A protein surface that mixes carboxylates with exposed hydrocarbon poses a double problem: a partner must cover the nonpolar groups while compensating any charges it takes out of water. The site considered here, on L-asparaginase/GlutRNAGln amidotransferase subunit D from Campylobacterales, was of this kind, and its partner was a helical minibinder of 75 residues. All structures and binding effects described here came from computation, not measurement.

Target sequence: MKILFINTGGTFNKIYNKINGKLVVPKSDEVLKKVLNSTGGNFESEIVGTIYKDSLEMTEEDREKIFDILLDTDTKNVVIIHGTDTIKETAEYLSDKIFGKRIVLVGAMKPILFDSIDGSLNLGVALGFLQSEPFDGIYISMSGLVSPFNKIEKDRKAGIFKSI

Starting binder: SLFEEMMEELGEAVEEAKSMSADDVRKKERRLQKKFHKKGKGKISSAEMRQVAQSIHLLFEAVLRRAEEREAAAQ

The binder's second helix lay against a helical stretch of the target. Binder R30, Q33 and K34 gathered around target L71, with R30 forming a salt bridge to target D74 and K34 to D72. Binder H37 rested on target F67 and K97, and K41, in the following loop, paired with target E64. The third helix faced a target loop, where binder R50 paired with D96 and binder A53, Q54 and H57 leaned on F99. Each step was made on the best design so far, the current lead, and every mutation was in the binder.

The first step, A53->V, was computed to weaken binding. Alanine had sat against target F99, whereas the valine variant could not be placed reliably on the target. Valine branches close to the backbone and is less comfortable in a helix, which may have outweighed its extra nonpolar surface.

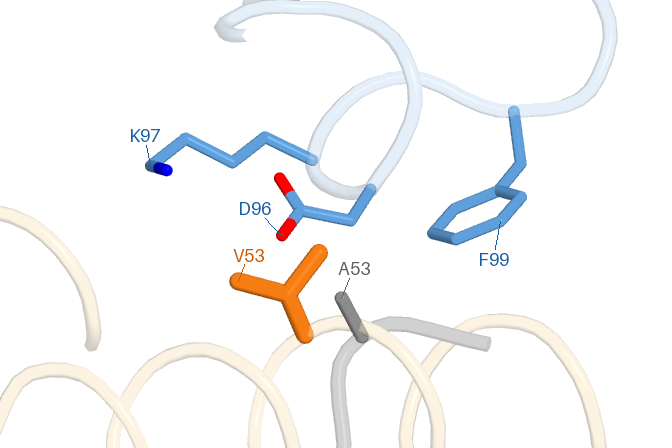
A53->V near target D96, K97 and F99, with the old side chain in gray, the new one in orange and target residues in blue. Each close-up shows one of several predicted models, with close polar atoms joined by dashes; the description keeps to bonds found in a majority of the models.

The R26->E variant was also predicted to bind more weakly than the current lead. This second-helix arginine had only grazed target D74, and the variant's binding mode was uncertain. Charges act at a distance, so turning a cation into an anion near an acidic patch plausibly cost more than the marginal contact suggested.

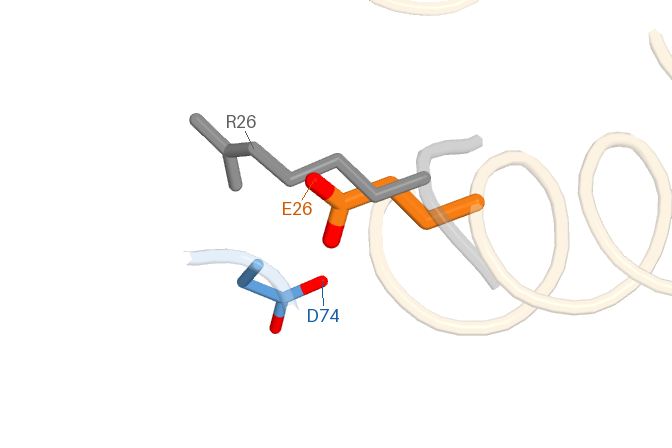
R26->E near target D74.

After Q33->L and A53->E together, the binder was expected to hold the target far more loosely. The original residues had touched target L71 and F99, respectively, and no dependable arrangement emerged for their replacements. A glutamate near target D96 could have been repelled, but the blame could not be divided between the mutations.

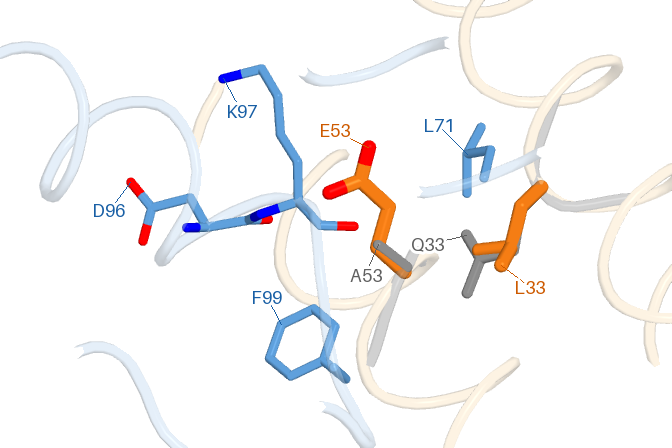
A53->E and Q33->L, laid onto the earlier design's pose, with target L71, D96, K97 and F99.

When R30->I and K41->E were modeled together, the stability of the complex was about unchanged. Isoleucine kept contact with target L71 but gave up arginine's contact with D72 and its salt bridge to D74. At binder position 41, attraction to target E64 became a meeting of like charges. The contacts did not explain why these losses were tolerated, and the pair was not kept.

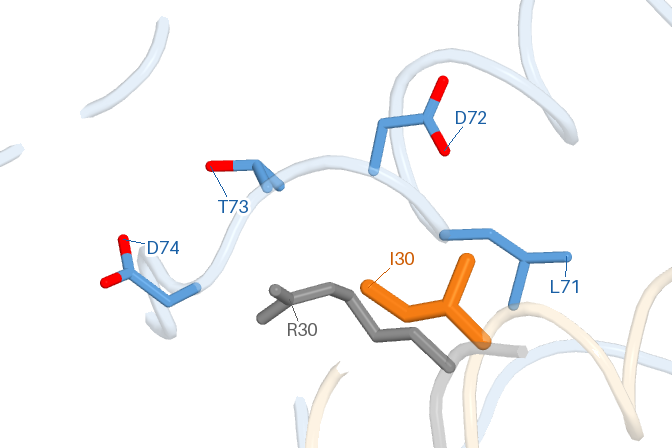
R30->I beside target L71, D72, T73 and D74.

The combination of R26->Y and K34->V sharply reduced predicted affinity, and left the position of the binder in doubt. Both mutations removed positive charge facing the target's aspartates. Valine could not reproduce the salt bridge from binder K34 to target D72, a likely contribution, although the tyrosine might also have mattered.

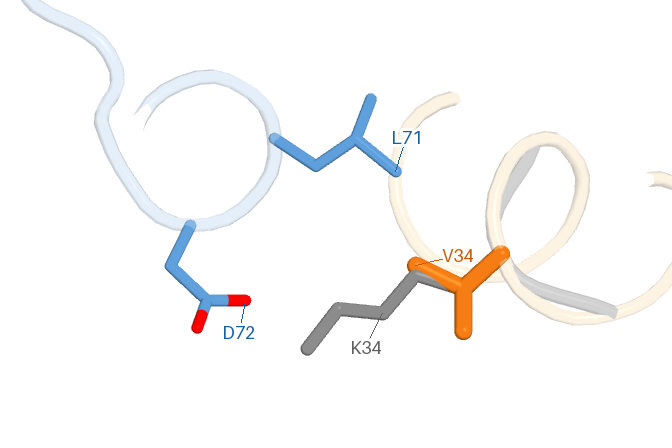
K34->V, laid onto the earlier design's pose, with target L71 and D72.

For Q33->F alone, the calculation gave weaker binding. An aromatic ring might seem a natural replacement for a glutamine lying against target L71, yet no well-defined complex resulted. The space may have suited glutamine's slender, neutral side chain better than a rigid ring.

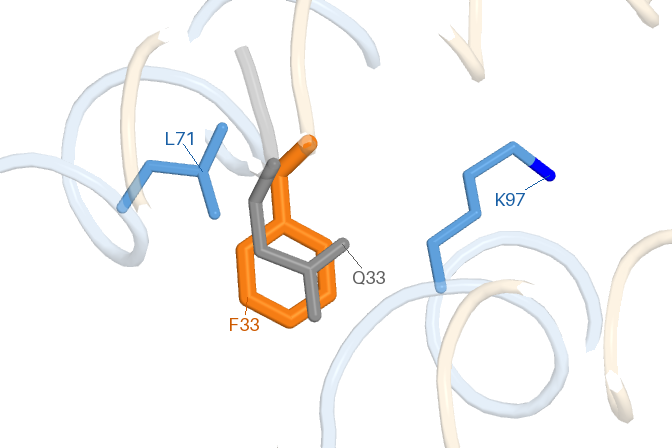
Q33->F near target L71 and K97.

Set against the current lead, the variant with Q33->I and K34->D was predicted to bind far more weakly. Both original residues had covered target L71, and the new contacts could not be established. Aspartate put a negative charge where lysine had paired with target D72, a probable penalty that could not be separated from the effect of isoleucine.

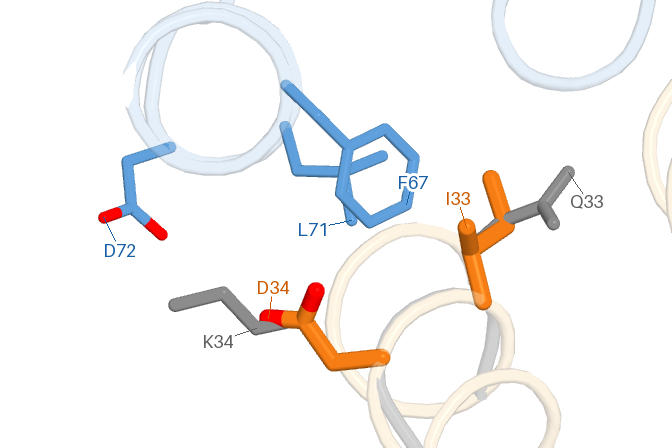
Q33->I and K34->D, laid onto the earlier design's pose, with target F67, L71 and D72.

With K28->Y, the modeled binder held on about as tightly as before. Although this position lay in the second helix, neither lysine nor tyrosine made lasting contact with the target, which presumably explained the indifference. The starting design remained the current lead.

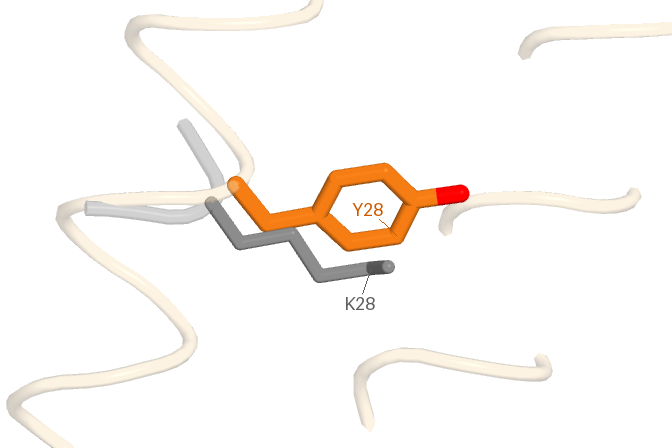
K28->Y, with no target residue close enough to be drawn.

Modeling A53->N stabilized the complex. Asparagine preserved the contact with target F99, reached K97 and formed a hydrogen bond to the backbone of D96, while binder H57 gained contact with target G100. Loops often leave backbone groups free, and a short amide can engage them without adding charge. This probably contributed to the gain, and the variant became the current lead.

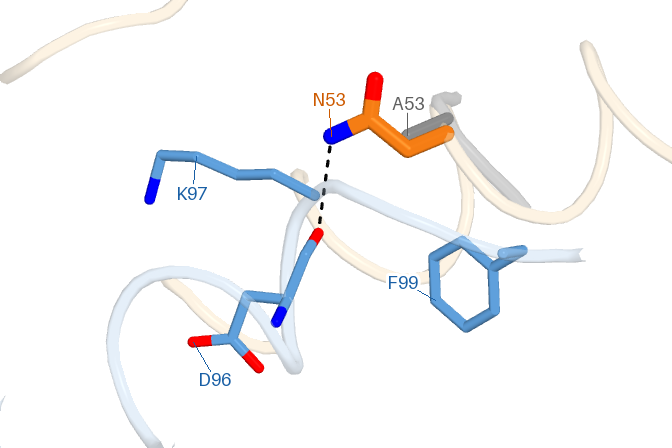
A53->N beside target D96, K97 and F99.

Taken together, S46->L and R50->Y in the third helix lowered predicted affinity greatly. Serine had merely brushed target D96, but arginine had formed a salt bridge with it and lain against F99. No trustworthy placement was found for the variant. Surrounding a carboxylate with bulky, uncharged groups may have been costly, though neither mutation was examined alone.

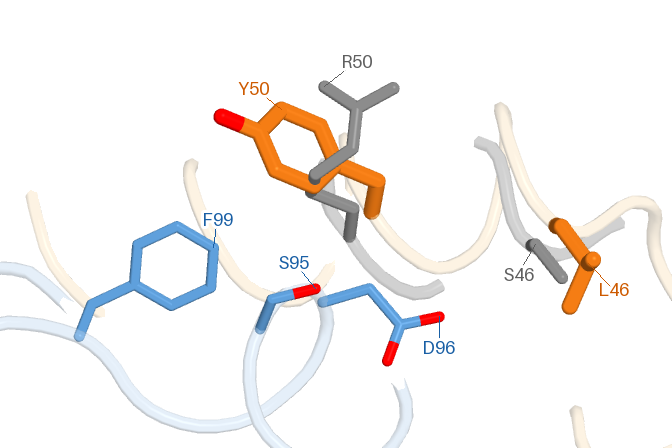
R50->Y and S46->L near target S95, D96 and F99.

Weaker binding was computed for Q33->R. Arginine still lay against target L71, but binder H37 lost a hydrogen bond to target E64 and binder R50 lost its close packing with D96. The longer side chain may have shifted the whole interface. Evidently the target's acidity did not make a cation welcome everywhere.

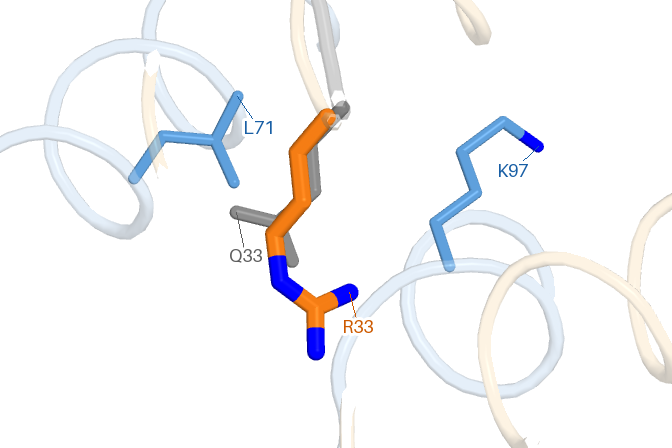
Q33->R near target L71 and K97.

The K34->R variant was predicted to bind more tightly than the current lead, and replaced it. Arginine retained lysine's contact with target L71 and salt bridge to D72, and added a salt bridge to D68. Those aspartates lay about a helical turn apart, a spacing that the broad guanidinium group seemed better able to span than lysine's compact ammonium group.

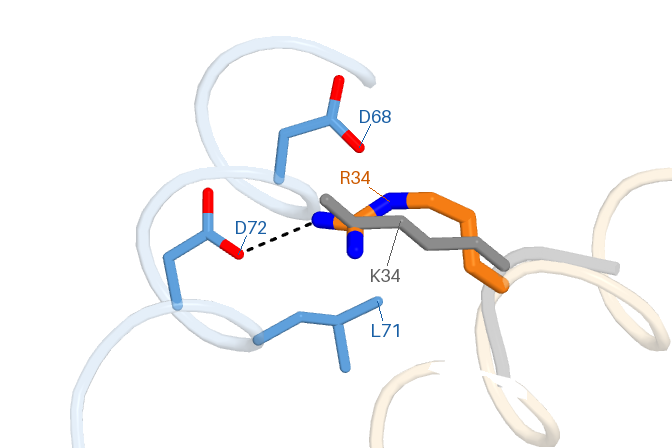
K34->R beside target D68, L71 and D72.

After R50->K and Q54->S, the predicted hold on the target was looser. Lysine still touched target D96 and F99 but no longer formed the salt bridge, and serine stayed against F99. New links from binder K41 to target E60 and from binder S46 to target D96 apparently did not compensate. Either the lost ion pair or the smaller serine could have been responsible.

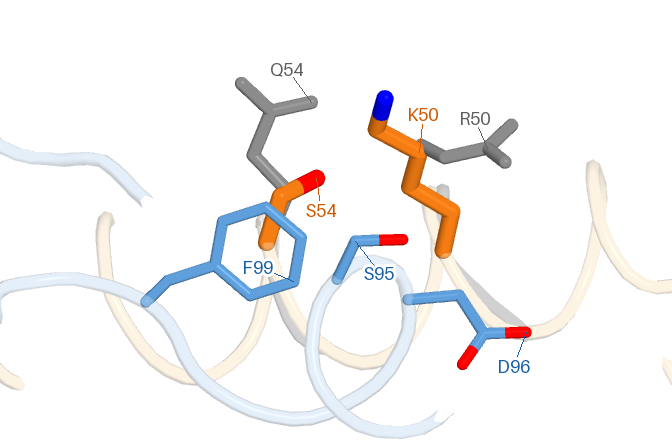
R50->K and Q54->S near target S95, D96 and F99.

When Q54->K was modeled, the complex was essentially unaffected, and the mutation was not adopted. Lysine leaned on target F99 as glutamine had, suggesting that the methylene groups they share mattered more than the chemistry of the tip.

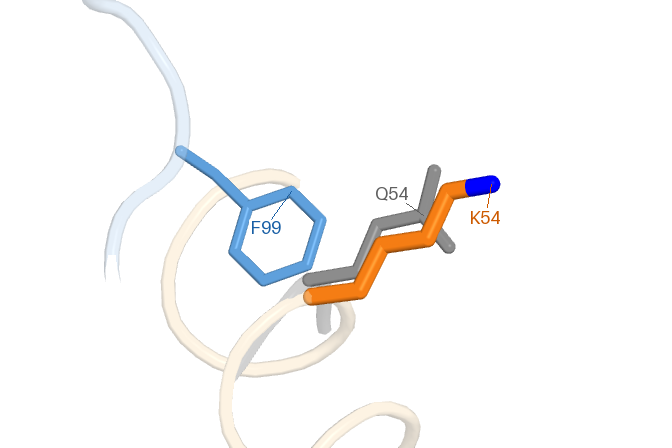
Q54->K beside target F99.

R30->K with M49->R enhanced predicted affinity. Lysine kept the salt bridge to target D74, exchanged a hydrogen bond to the L71 backbone for one to the D72 backbone, and gave up arginine's packing on both residues. In the third helix, methionine had scarcely reached target D96, whereas R49 formed a salt bridge with it and lay against K97 despite their like charges. Binder S46 gained a hydrogen bond to D96 as binder R50 lost its salt bridge there. Neither mutation could be credited separately, and both entered the current lead.

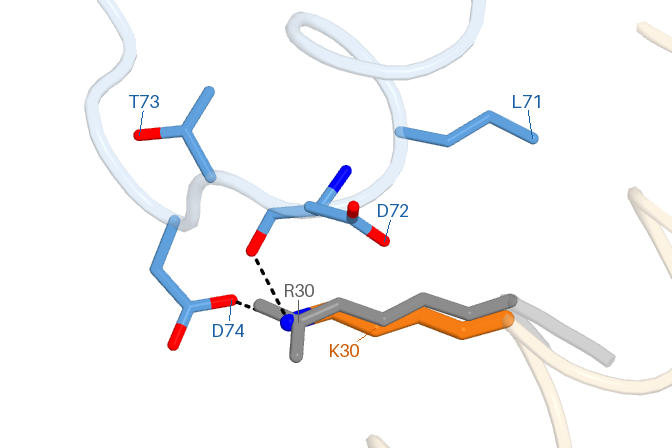
R30->K beside target L71, D72, T73 and D74.

For K30->L with H37->K, the computed result was much weaker binding, with no clear docking arrangement. Leucine could not make lysine's polar links to target D72 and D74. Histidine had hydrogen-bonded to target E64 while fitting against F67 and K97, so its replacement removed a ring and brought a cation near K97. The earlier tolerance of isoleucine at binder position 30 cast suspicion on H37->K, but did not isolate it.

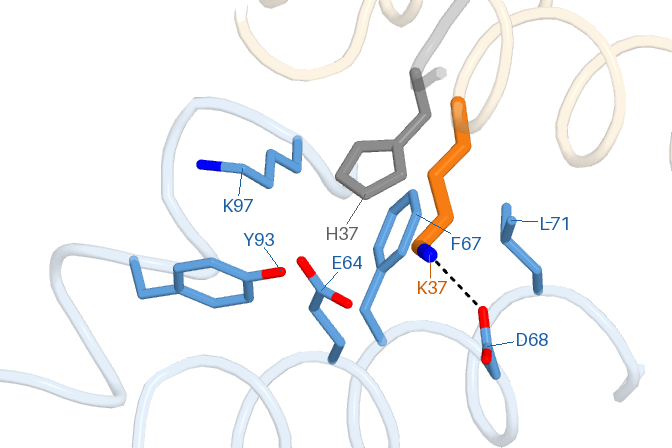
H37->K among target E64, F67, D68, L71, Y93 and K97.

Q54->K, now made in a binder carrying K30 and R49, was again predicted to bind about as well as the current lead. The contact with target F99 persisted, the added charge found no partner, and glutamine was retained.

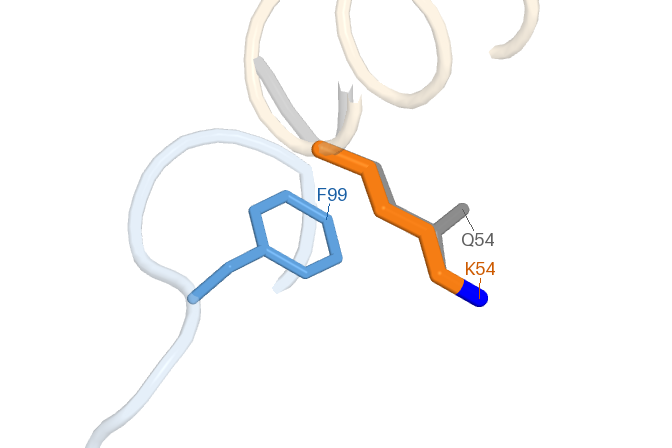
Q54->K against target F99.

After N53->F, the binder's expected grip was also about the same. Phenylalanine lost the hydrogen bond to the backbone of target D96 but still covered K97 and F99. Meanwhile, binder K30 gained contact with target L71, and the backbone of binder R50 hydrogen-bonded to that of target D96. These gains and the larger ring may have offset the loss, and bulk alone now seemed an unlikely explanation for the valine result. Asparagine stayed.

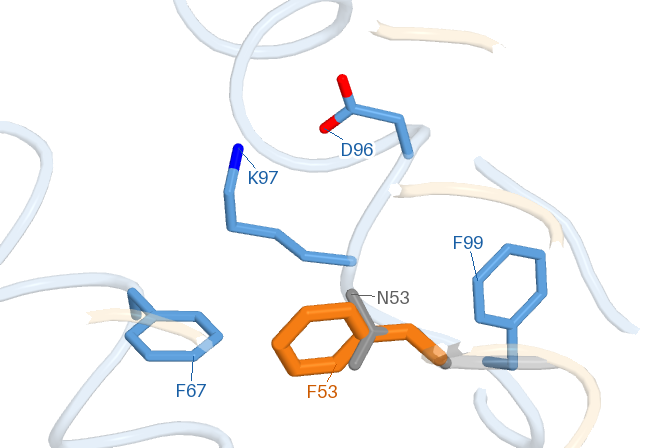
N53->F near target F67, D96, K97 and F99.

Q54->M was neutral for predicted affinity and was not carried forward. Methionine rested on target F99 just as glutamine and lysine had, and its greater hydrophobicity brought no evident benefit.

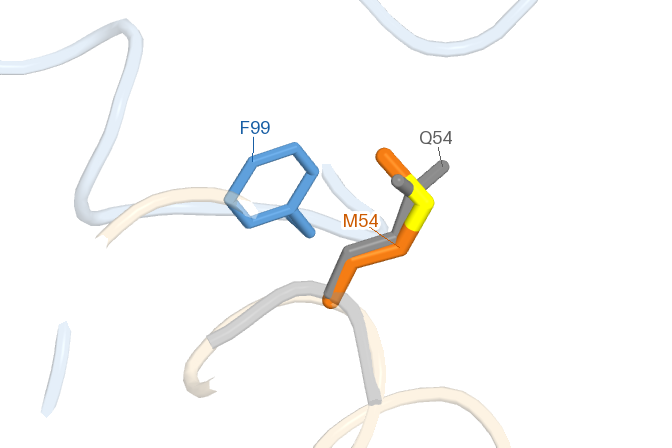
Q54->M beside target F99.

The best design overall therefore carried R30->K, K34->R, M49->R and A53->N. It was predicted to bind far more strongly than the starting binder, through a confidently modeled interface.

Final binder: SLFEEMMEELGEAVEEAKSMSADDVRKKEKRLQRKFHKKGKGKISSAERRQVNQSIHLLFEAVLRRAEEREAAAQ

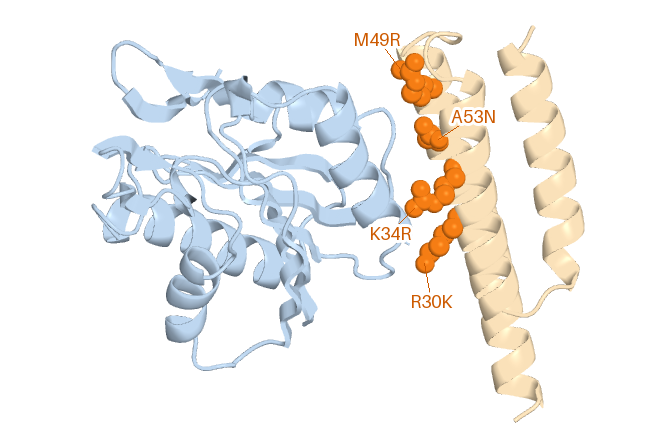
The whole final complex, with the target in pale blue, the binder in pale orange and the side chains that differ from the start as orange spheres.

The predictions favored a binder that met this target's carboxylates with well-placed cations while covering L71 and F99. On the binder's second helix, they favored arginine at 34, spanning target D68 and D72, and glutamine at 33, against target L71. H37 appeared worth preserving between target E64, F67 and K97. Binder K30 and K41 paired with target D74 and E64, although the case for charge at these positions was less firm.

On the third helix, the preferred arrangement set binder S46, R49 and R50 around target D96, with asparagine or phenylalanine at 53 against target K97 and F99. Binder H57 helped cover F99, as did position 54, which accepted glutamine, lysine or methionine. The predictions argued against glutamate at binder position 26, valine at 53 and any of the replacements tried at 33. Less conclusively, because the mutations came in pairs, they discouraged removing the cation at 34, replacing H37 or R50, and placing acidic or bulky uncharged groups beside target D96 at the expense of its polar partners.